User: The target is a type II toxin-antitoxin system PemK/MazF family toxin from Actinomycetes: MTASEAAPAPWEIWHARFNFDDRGYKFRPVLVLACSQDGLLAAMITSASNKLSLPLDTPLEDWRAAGLTKASLVRVGRIALLPPTYLDTAGRIGRLSPHDAHRVSQTLAALPR

The starting design is a 67-residue minibinder: SYREYRIIALRALTRFLKQGNFIIGPTEKNPTYSPEEMREAKRVIRRILEKLARDLGLDFEEVYREV

Backbone model:
């Protein structure tokens, strides 16, 4: 994609490193919710066909327009703090449609206290 | 609008920070954070949210108090 060094912005989808144990990691799409020089707050994105269902999973209706290659959901219950160096330097995947951003924002508003 | 969604996100994330419950709950294993790592993470999260509030023209301390 682009060689741009544009910073991540809220509601964008990026390919990012996500650790699963002391030494294992995978790159996964994440939804950026907030960002700064110090790091990012991001929600995991995974396949809508994932057999593990979690509270606050929000399926995306416009996943193609967002740049994703398969039907996907945002795991609003899984918000991670990521260092800025965990982003894939290949750049941004895309951005949520306004419709899906609205739906995800409603799920965020429902997060337990 | 995206602005409205950002405000909702700011408030939700700030409430999460205030409660001290930052959920990193994978479908796979999570690393265990030491108390020192958790304190540093909370400081970083606060700085991120302070920037989000500034970008929205909002007073972070007021947001923090309200949630």
């Amino acid at each position: 994609m682009t060689a741009s060094e544009a910073a991540p912005a809220p509601w964008e989808i990026w390919h990012a490193r996500f650790n699963f144990d002391d030494r294992g990691y995978k790159f996964r799409p994440v939804l950026v919710l907030a960002c700064s020089q110090d790091g990012l707050l991001a929600a995991m994105i995974t396949s809508a066909s994932n057999k593990l269902s979690l509270p606050l999973d929000t399926p995306l209706e416009d996943w193609r327009a967002a740049g994703l290659t398969k039907a996907s959901l945002v795991r609003v219950g899984r918000i991670a703090l990521l260092p800025p160096t965990y982003l894939d330097t290949a750049g941004r995947i895309g951005r949520l449609s306004p419709h899906d951003a609205h739906r995800v924002s409603q799920t965020l508003a429902a997060l337990p206290r | 609008s995206y602005r409205e969604y950002r405000i909702i996100a700011l408030r939700a994330l700030t409430r999460f920070l205030k409660q001290g419950n930052f959920i990193i709950g994978p479908t796979e294993k999570n690393p265990t954070y030491s108390p020192e790592e958790m304190r540093e993470a909370k400081r970083v999260i606060r700085r991120i949210l302070e920037k989000l509030a500034r970008d929205l023209g909002l007073d972070f301390e007021e947001v923090y108090r309200e949630v």

Where does it sit?

Reply: The binder's first helix lies against target Trp11 and the helix around target Ala101 and Leu108. Its loop passes target Ile79 and Ala80, and its second helix covers target Leu41 and Leu81. All structures and outcomes here are computed rather than measured, and real binding may differ.

User: What would you expect from changing binder Thr27 to Ser?

Reply: Expect roughly unchanged binding. This loop residue loses a methyl group and trades a faint contact with target Arg78 for faint ones with Phe18 and Asn19. Neighbouring binder Pro26 gains a backbone hydrogen bond to target Asn19, but the start remains the incumbent, the best design so far.

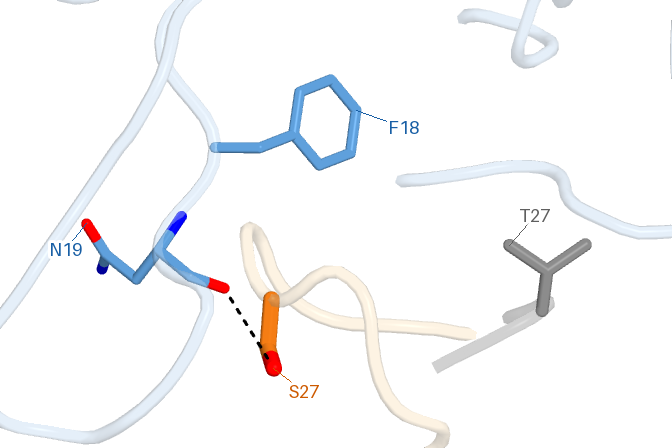
Thr27 to Ser near target Phe18 and Asn19, with the old binder laid onto the new pose, the old side chain gray, the new orange and target residues blue. Throughout, dashed lines are the polar contacts of just the one model drawn; the discussion ignores those that don't recur across predictions.

User: Would Ala41 to Tyr help or hurt?

Reply: Neither, by prediction. Both residues only graze target Leu81 from the second helix, so the large ring seems to find little to pack against.

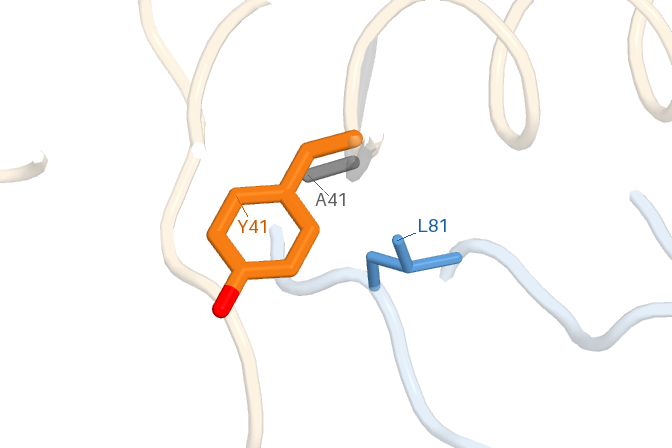
Ala41 to Tyr beside target Leu81.

User: Claim: Phe22 to Tyr beats the incumbent. Agree or disagree?

Reply: Disagree; predicted binding is about equal. This loop phenylalanine rests on target Ile79, whereas tyrosine only brushes Gly77 and Ile79. New backbone hydrogen bonds from the loop to target Leu81 and Asn19 may compensate.

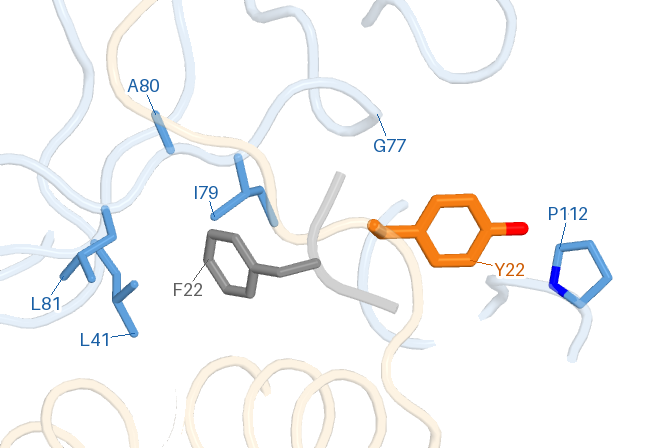
Phe22 to Tyr near target Gly77, Ile79 and Leu81.

User: Would Arg6 to Ser loosen the binder's hold?

Reply: No, it is predicted to tighten it. In the first helix, arginine lies against target Pro10, close to the like charge of target Arg95. Serine instead hydrogen bonds to target Trp11. Relief of repulsion and the new bond could both contribute. This design becomes the incumbent, carrying Ser6 forward.

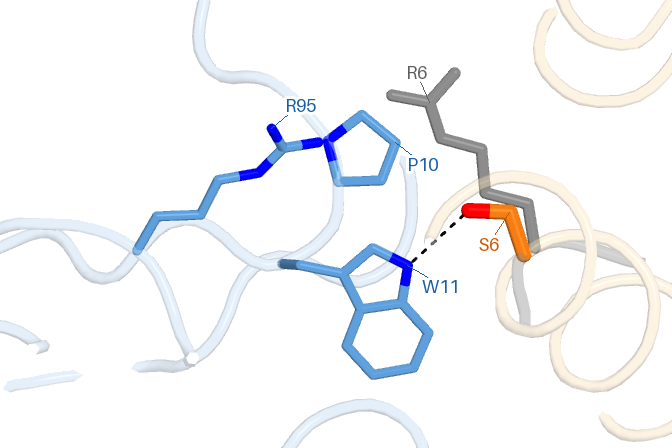
Arg6 to Ser among target Pro10, Trp11 and Arg95.

User: Classify binding after Ala9 to Val as increased, decreased or unchanged.

Reply: Unchanged, as modelled. Alanine in the first helix scarcely reaches target Trp11 and Leu108, and valine packs against both. However, binder Leu13 loses contact with target Leu33, perhaps offsetting the gain.

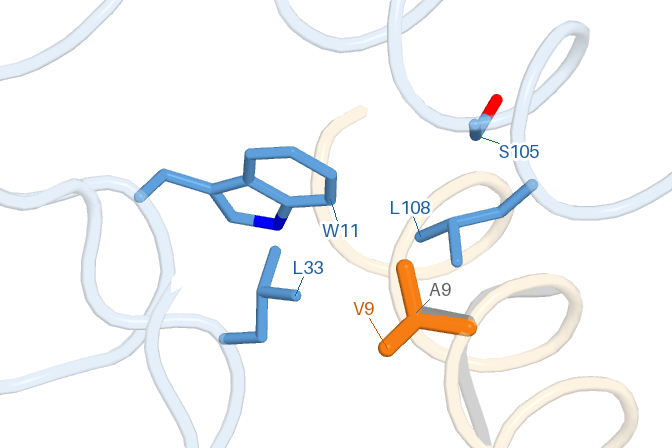
Ala9 to Val near target Trp11, Leu33 and Leu108.

User: What should I expect from Gln19 to Trp?

Reply: Expect about the same binding. Glutamine in the first helix touches the target's terminal Arg113, while tryptophan finds no lasting partner. That contact appears dispensable.

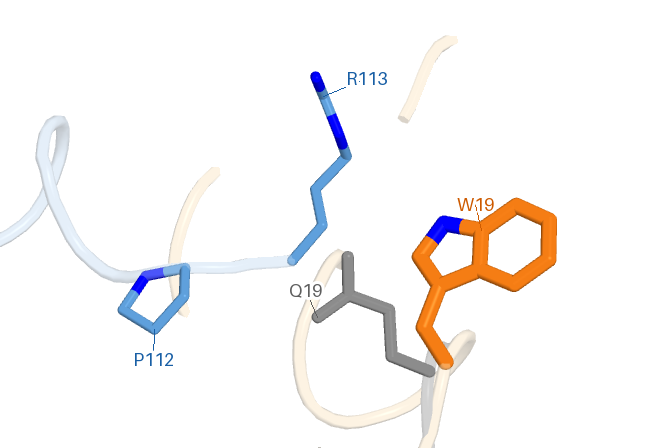
Gln19 to Trp near target Pro112 and Arg113.

User: Does Leu49 to Tyr help or hurt?

Reply: Neither, in the prediction. Both side chains meet target Leu41 from the second helix. With tyrosine present, binder Ile45 and Ile48 lose that partner and binder Leu13 gains it, suggesting that the ring merely redistributes the packing.

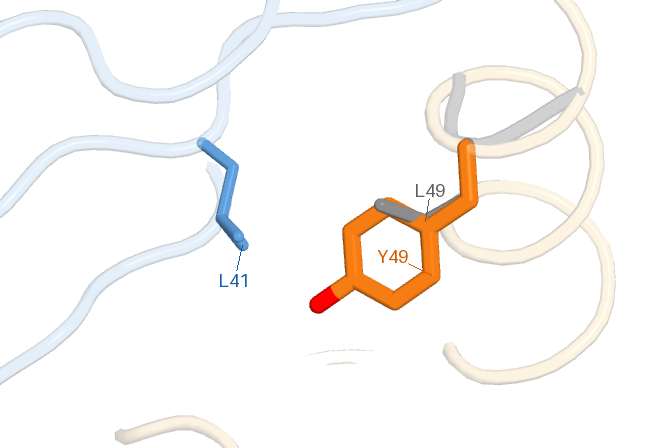
Leu49 to Tyr beside target Leu41.

User: Claim: Ala41 to Leu makes a better binder. Do you agree?

Reply: No, computed binding is about equal. Leucine, like alanine and tyrosine, only skims target Leu81. Neither larger side chain earns an advantage here.

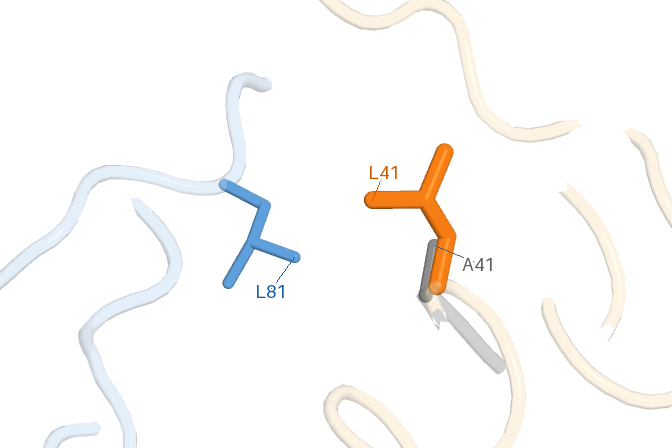
Ala41 to Leu beside target Leu81.

User: Would Arg47 to Lys loosen the hold?

Reply: No, the predicted hold is unchanged. Arginine in the second helix forms a salt bridge with target Asp38, while lysine simply rests against it. Keeping a positive charge near that acid may be enough.

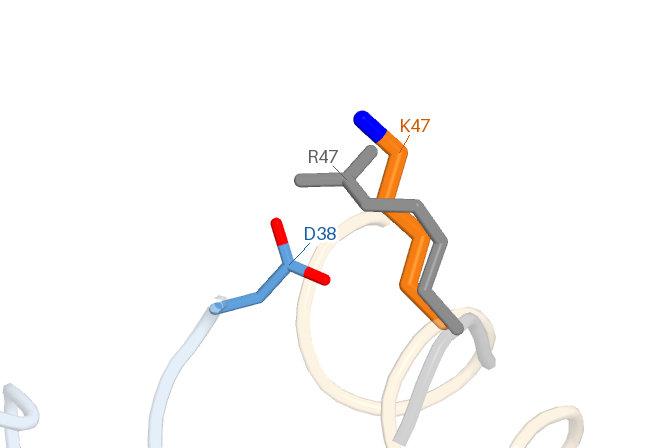
Arg47 to Lys beside target Asp38.

User: How would you classify binding after Tyr2 to Phe?

Reply: Unchanged, by prediction. At the start of the first helix, either ring fits against target Trp11, Arg95, Ser97, Pro98 and Ala101. Removing the hydroxyl costs a hydrogen bond to the backbone of target Leu96, which apparently adds little.

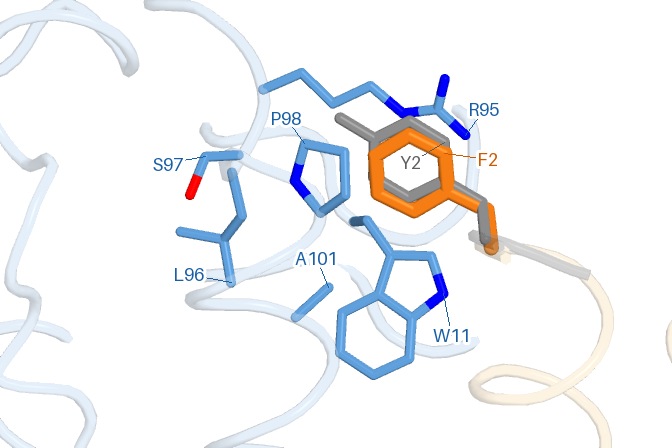
Tyr2 to Phe among target Trp11, Arg95, Leu96 and Pro98.

User: What would you expect from Ile23 to Val?

Reply: Expect little change in binding. This loop isoleucine lightly touches target Ile79, Ala80 and Leu81, and the shorter valine brushes only Ile79. There is probably little side-chain packing to lose.

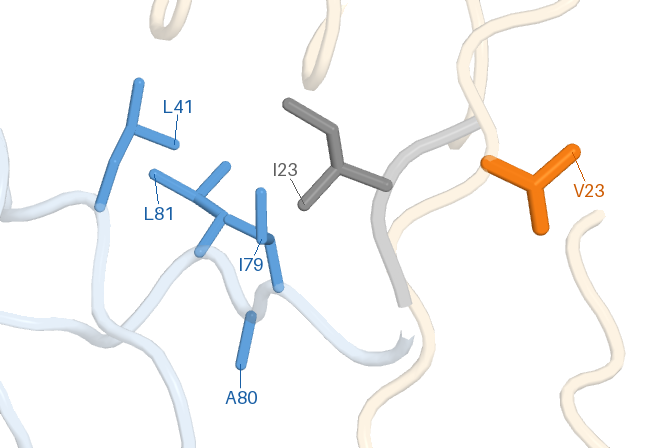
Ile23 to Val near target Ile79, Ala80 and Leu81.

User: Would Ile45 to Pro help or hurt?

Reply: It is predicted to hurt. Isoleucine spans target Leu41 and Leu81, while proline keeps only Leu81. Proline also lacks the amide hydrogen that a helical backbone uses for hydrogen bonding, so it may strain the second helix as well as reduce hydrophobic contact. The incumbent keeps Ile45.

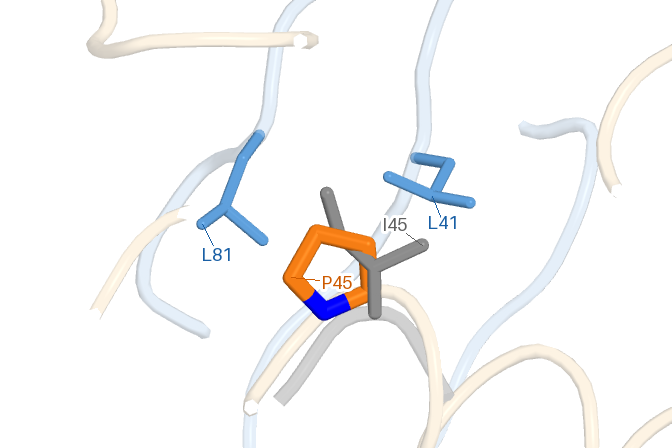
Ile45 to Pro near target Leu41 and Leu81.

User: Claim: Arg15 to Ala improves on the incumbent. Agree or disagree?

Reply: Disagree; modelled binding is about equal. From the first helix, arginine hydrogen bonds to the backbone of target Leu111 but sits near positively charged target Arg113. Alanine makes no steady contact, so losing an attraction and a repulsion may balance out.

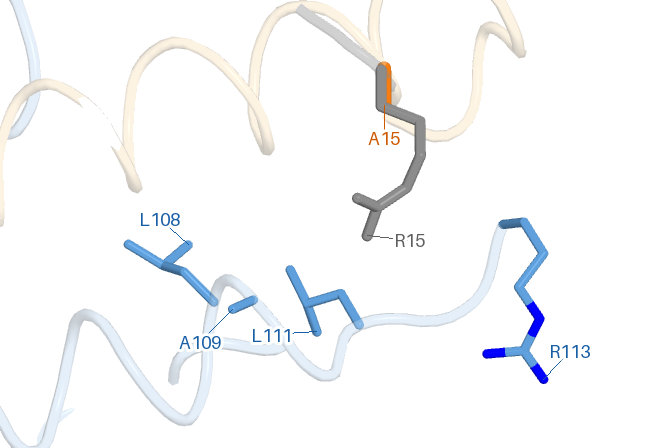
Arg15 to Ala near target Leu111 and Arg113.

User: Do you expect Ile24 to Met to loosen the hold?

Reply: No, the expected hold is the same. Isoleucine in the loop grazes target Ile79, Ala80 and Leu81, while methionine settles more closely on Arg78, Ile79 and Ala80. The contacts do not explain why this brings no gain.

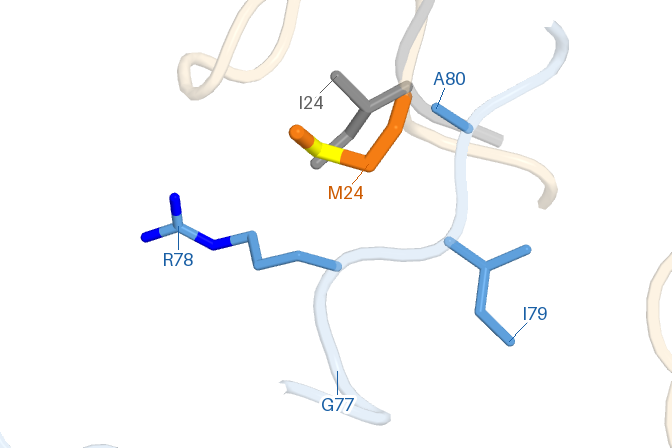
Ile24 to Met near target Arg78, Ile79 and Ala80.

User: Classify the effect of Pro26 to Ala on binding.

Reply: Increased, by prediction. Proline touches target Tyr86 and makes a backbone hydrogen bond with target Asn19. Alanine gives up that bond but nestles against both Phe18 and Tyr86 of the target. Elsewhere, binder Leu13, Phe16 and Ile23 gain contacts with target Leu41, Ile79 and Arg78, respectively. Removing proline's rigid ring may let the loop and first helix seat better. This design, with Ser6 and Ala26, becomes the incumbent.

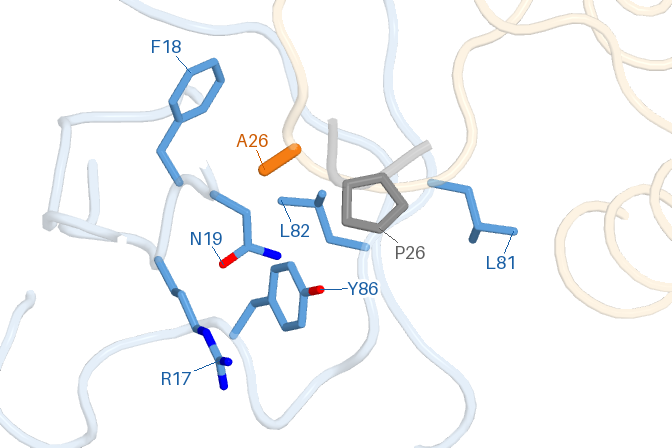
Pro26 to Ala among target Phe18, Asn19 and Tyr86.

User: What should I expect from Ile45 to Met?

Reply: Expect roughly unchanged binding. Methionine keeps target Leu41 but lets go of Leu81, which binder Phe22 picks up. Proline also loses one partner and fares worse, so compatibility with the helix, or contact with Leu41 in particular, may be what matters.

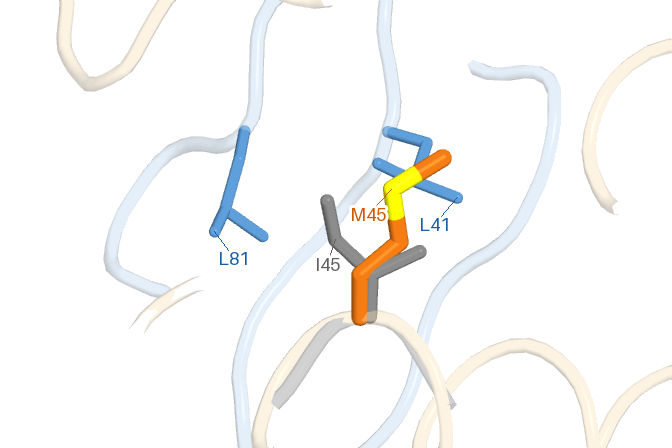
Ile45 to Met near target Leu41 and Leu81.

User: Does Arg15 to Val help or hurt?

Reply: Neither, as computed. In this incumbent, arginine hydrogen bonds to the backbones of target Leu108, Leu111 and Arg113, while valine hardly reaches Arg113. New contacts from binder Tyr5 and Ile8 to target Ser105 and Ala109 may compensate. As with alanine, the arginine appears replaceable.

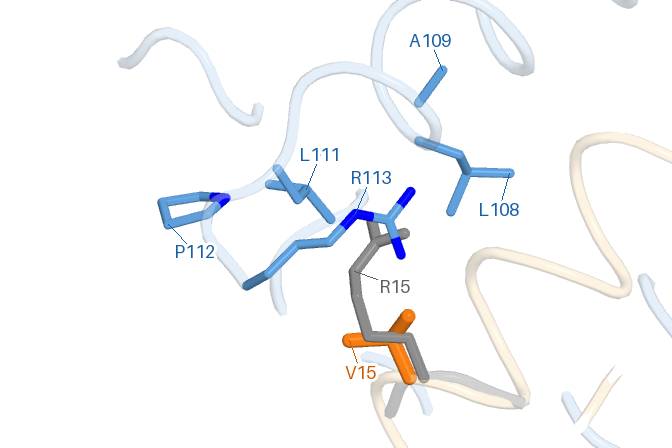
Arg15 to Val near target Leu108, Leu111 and Arg113.

User: Claim: the Tyr2 to Gln design binds better than the incumbent. Agree?

Reply: Disagree; it is predicted to be about equal. Glutamine gives up much of the ring's packing and the bond to target Leu96, but it stays against target Trp11 and hydrogen bonds to Arg95. That polar contact may partly stand in for the ring.

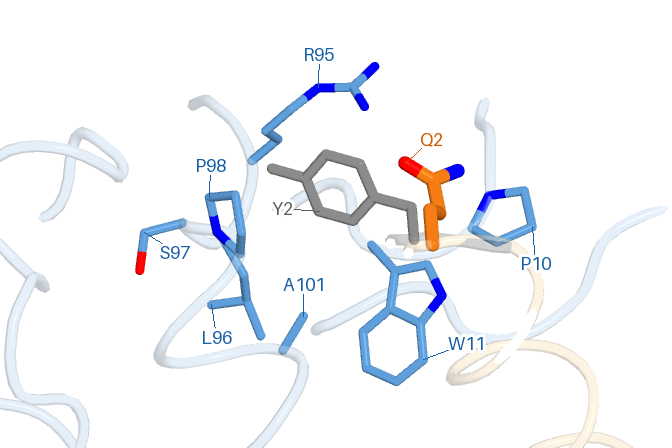
Tyr2 to Gln among target Trp11, Arg95, Leu96 and Pro98.

User: Which design is best overall?

Reply: The one with two substitutions, Arg6 to Ser and Pro26 to Ala, which is predicted to bind far better than the start: SYREYSIIALRALTRFLKQGNFIIGATEKNPTYSPEEMREAKRVIRRILEKLARDLGLDFEEVYREV

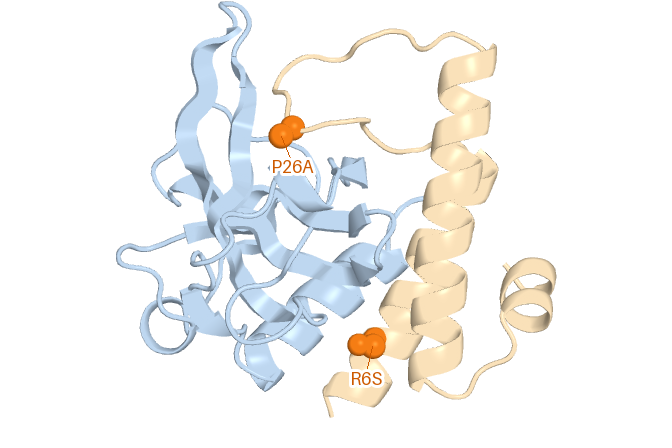
The whole final complex, with the target pale blue, the binder pale orange and the side chains of binder Ser6 and Ala26 as orange spheres.

User: What does this target want from a binder?

Reply: The predictions favor a largely hydrophobic interface with well-placed polar contacts. In the first helix, binder Tyr2 and Tyr5 cover target Trp11 and Pro98, while binder Leu13 and Phe16 meet target Ile79. In the second, binder Ile45, Ile48 and Leu49 surround target Leu41. Between the helices, the binder's loop pairs its backbone with target Ile79 and Leu81.

The clearest preferences are for small side chains: polar serine at binder position 6, beside target Trp11, and alanine at 26, against target Phe18 and Tyr86. Position 45 suits a hydrophobic residue compatible with a helix, such as isoleucine or methionine. Position 2 accepts an aromatic ring or glutamine, 47 takes arginine or lysine, and 15 tolerates smaller residues.

The predictions favor avoiding arginine at 6, near target Arg95, and proline at 26 or 45. Extra bulk at 9, 19, 41 or 49 brings no predicted gain.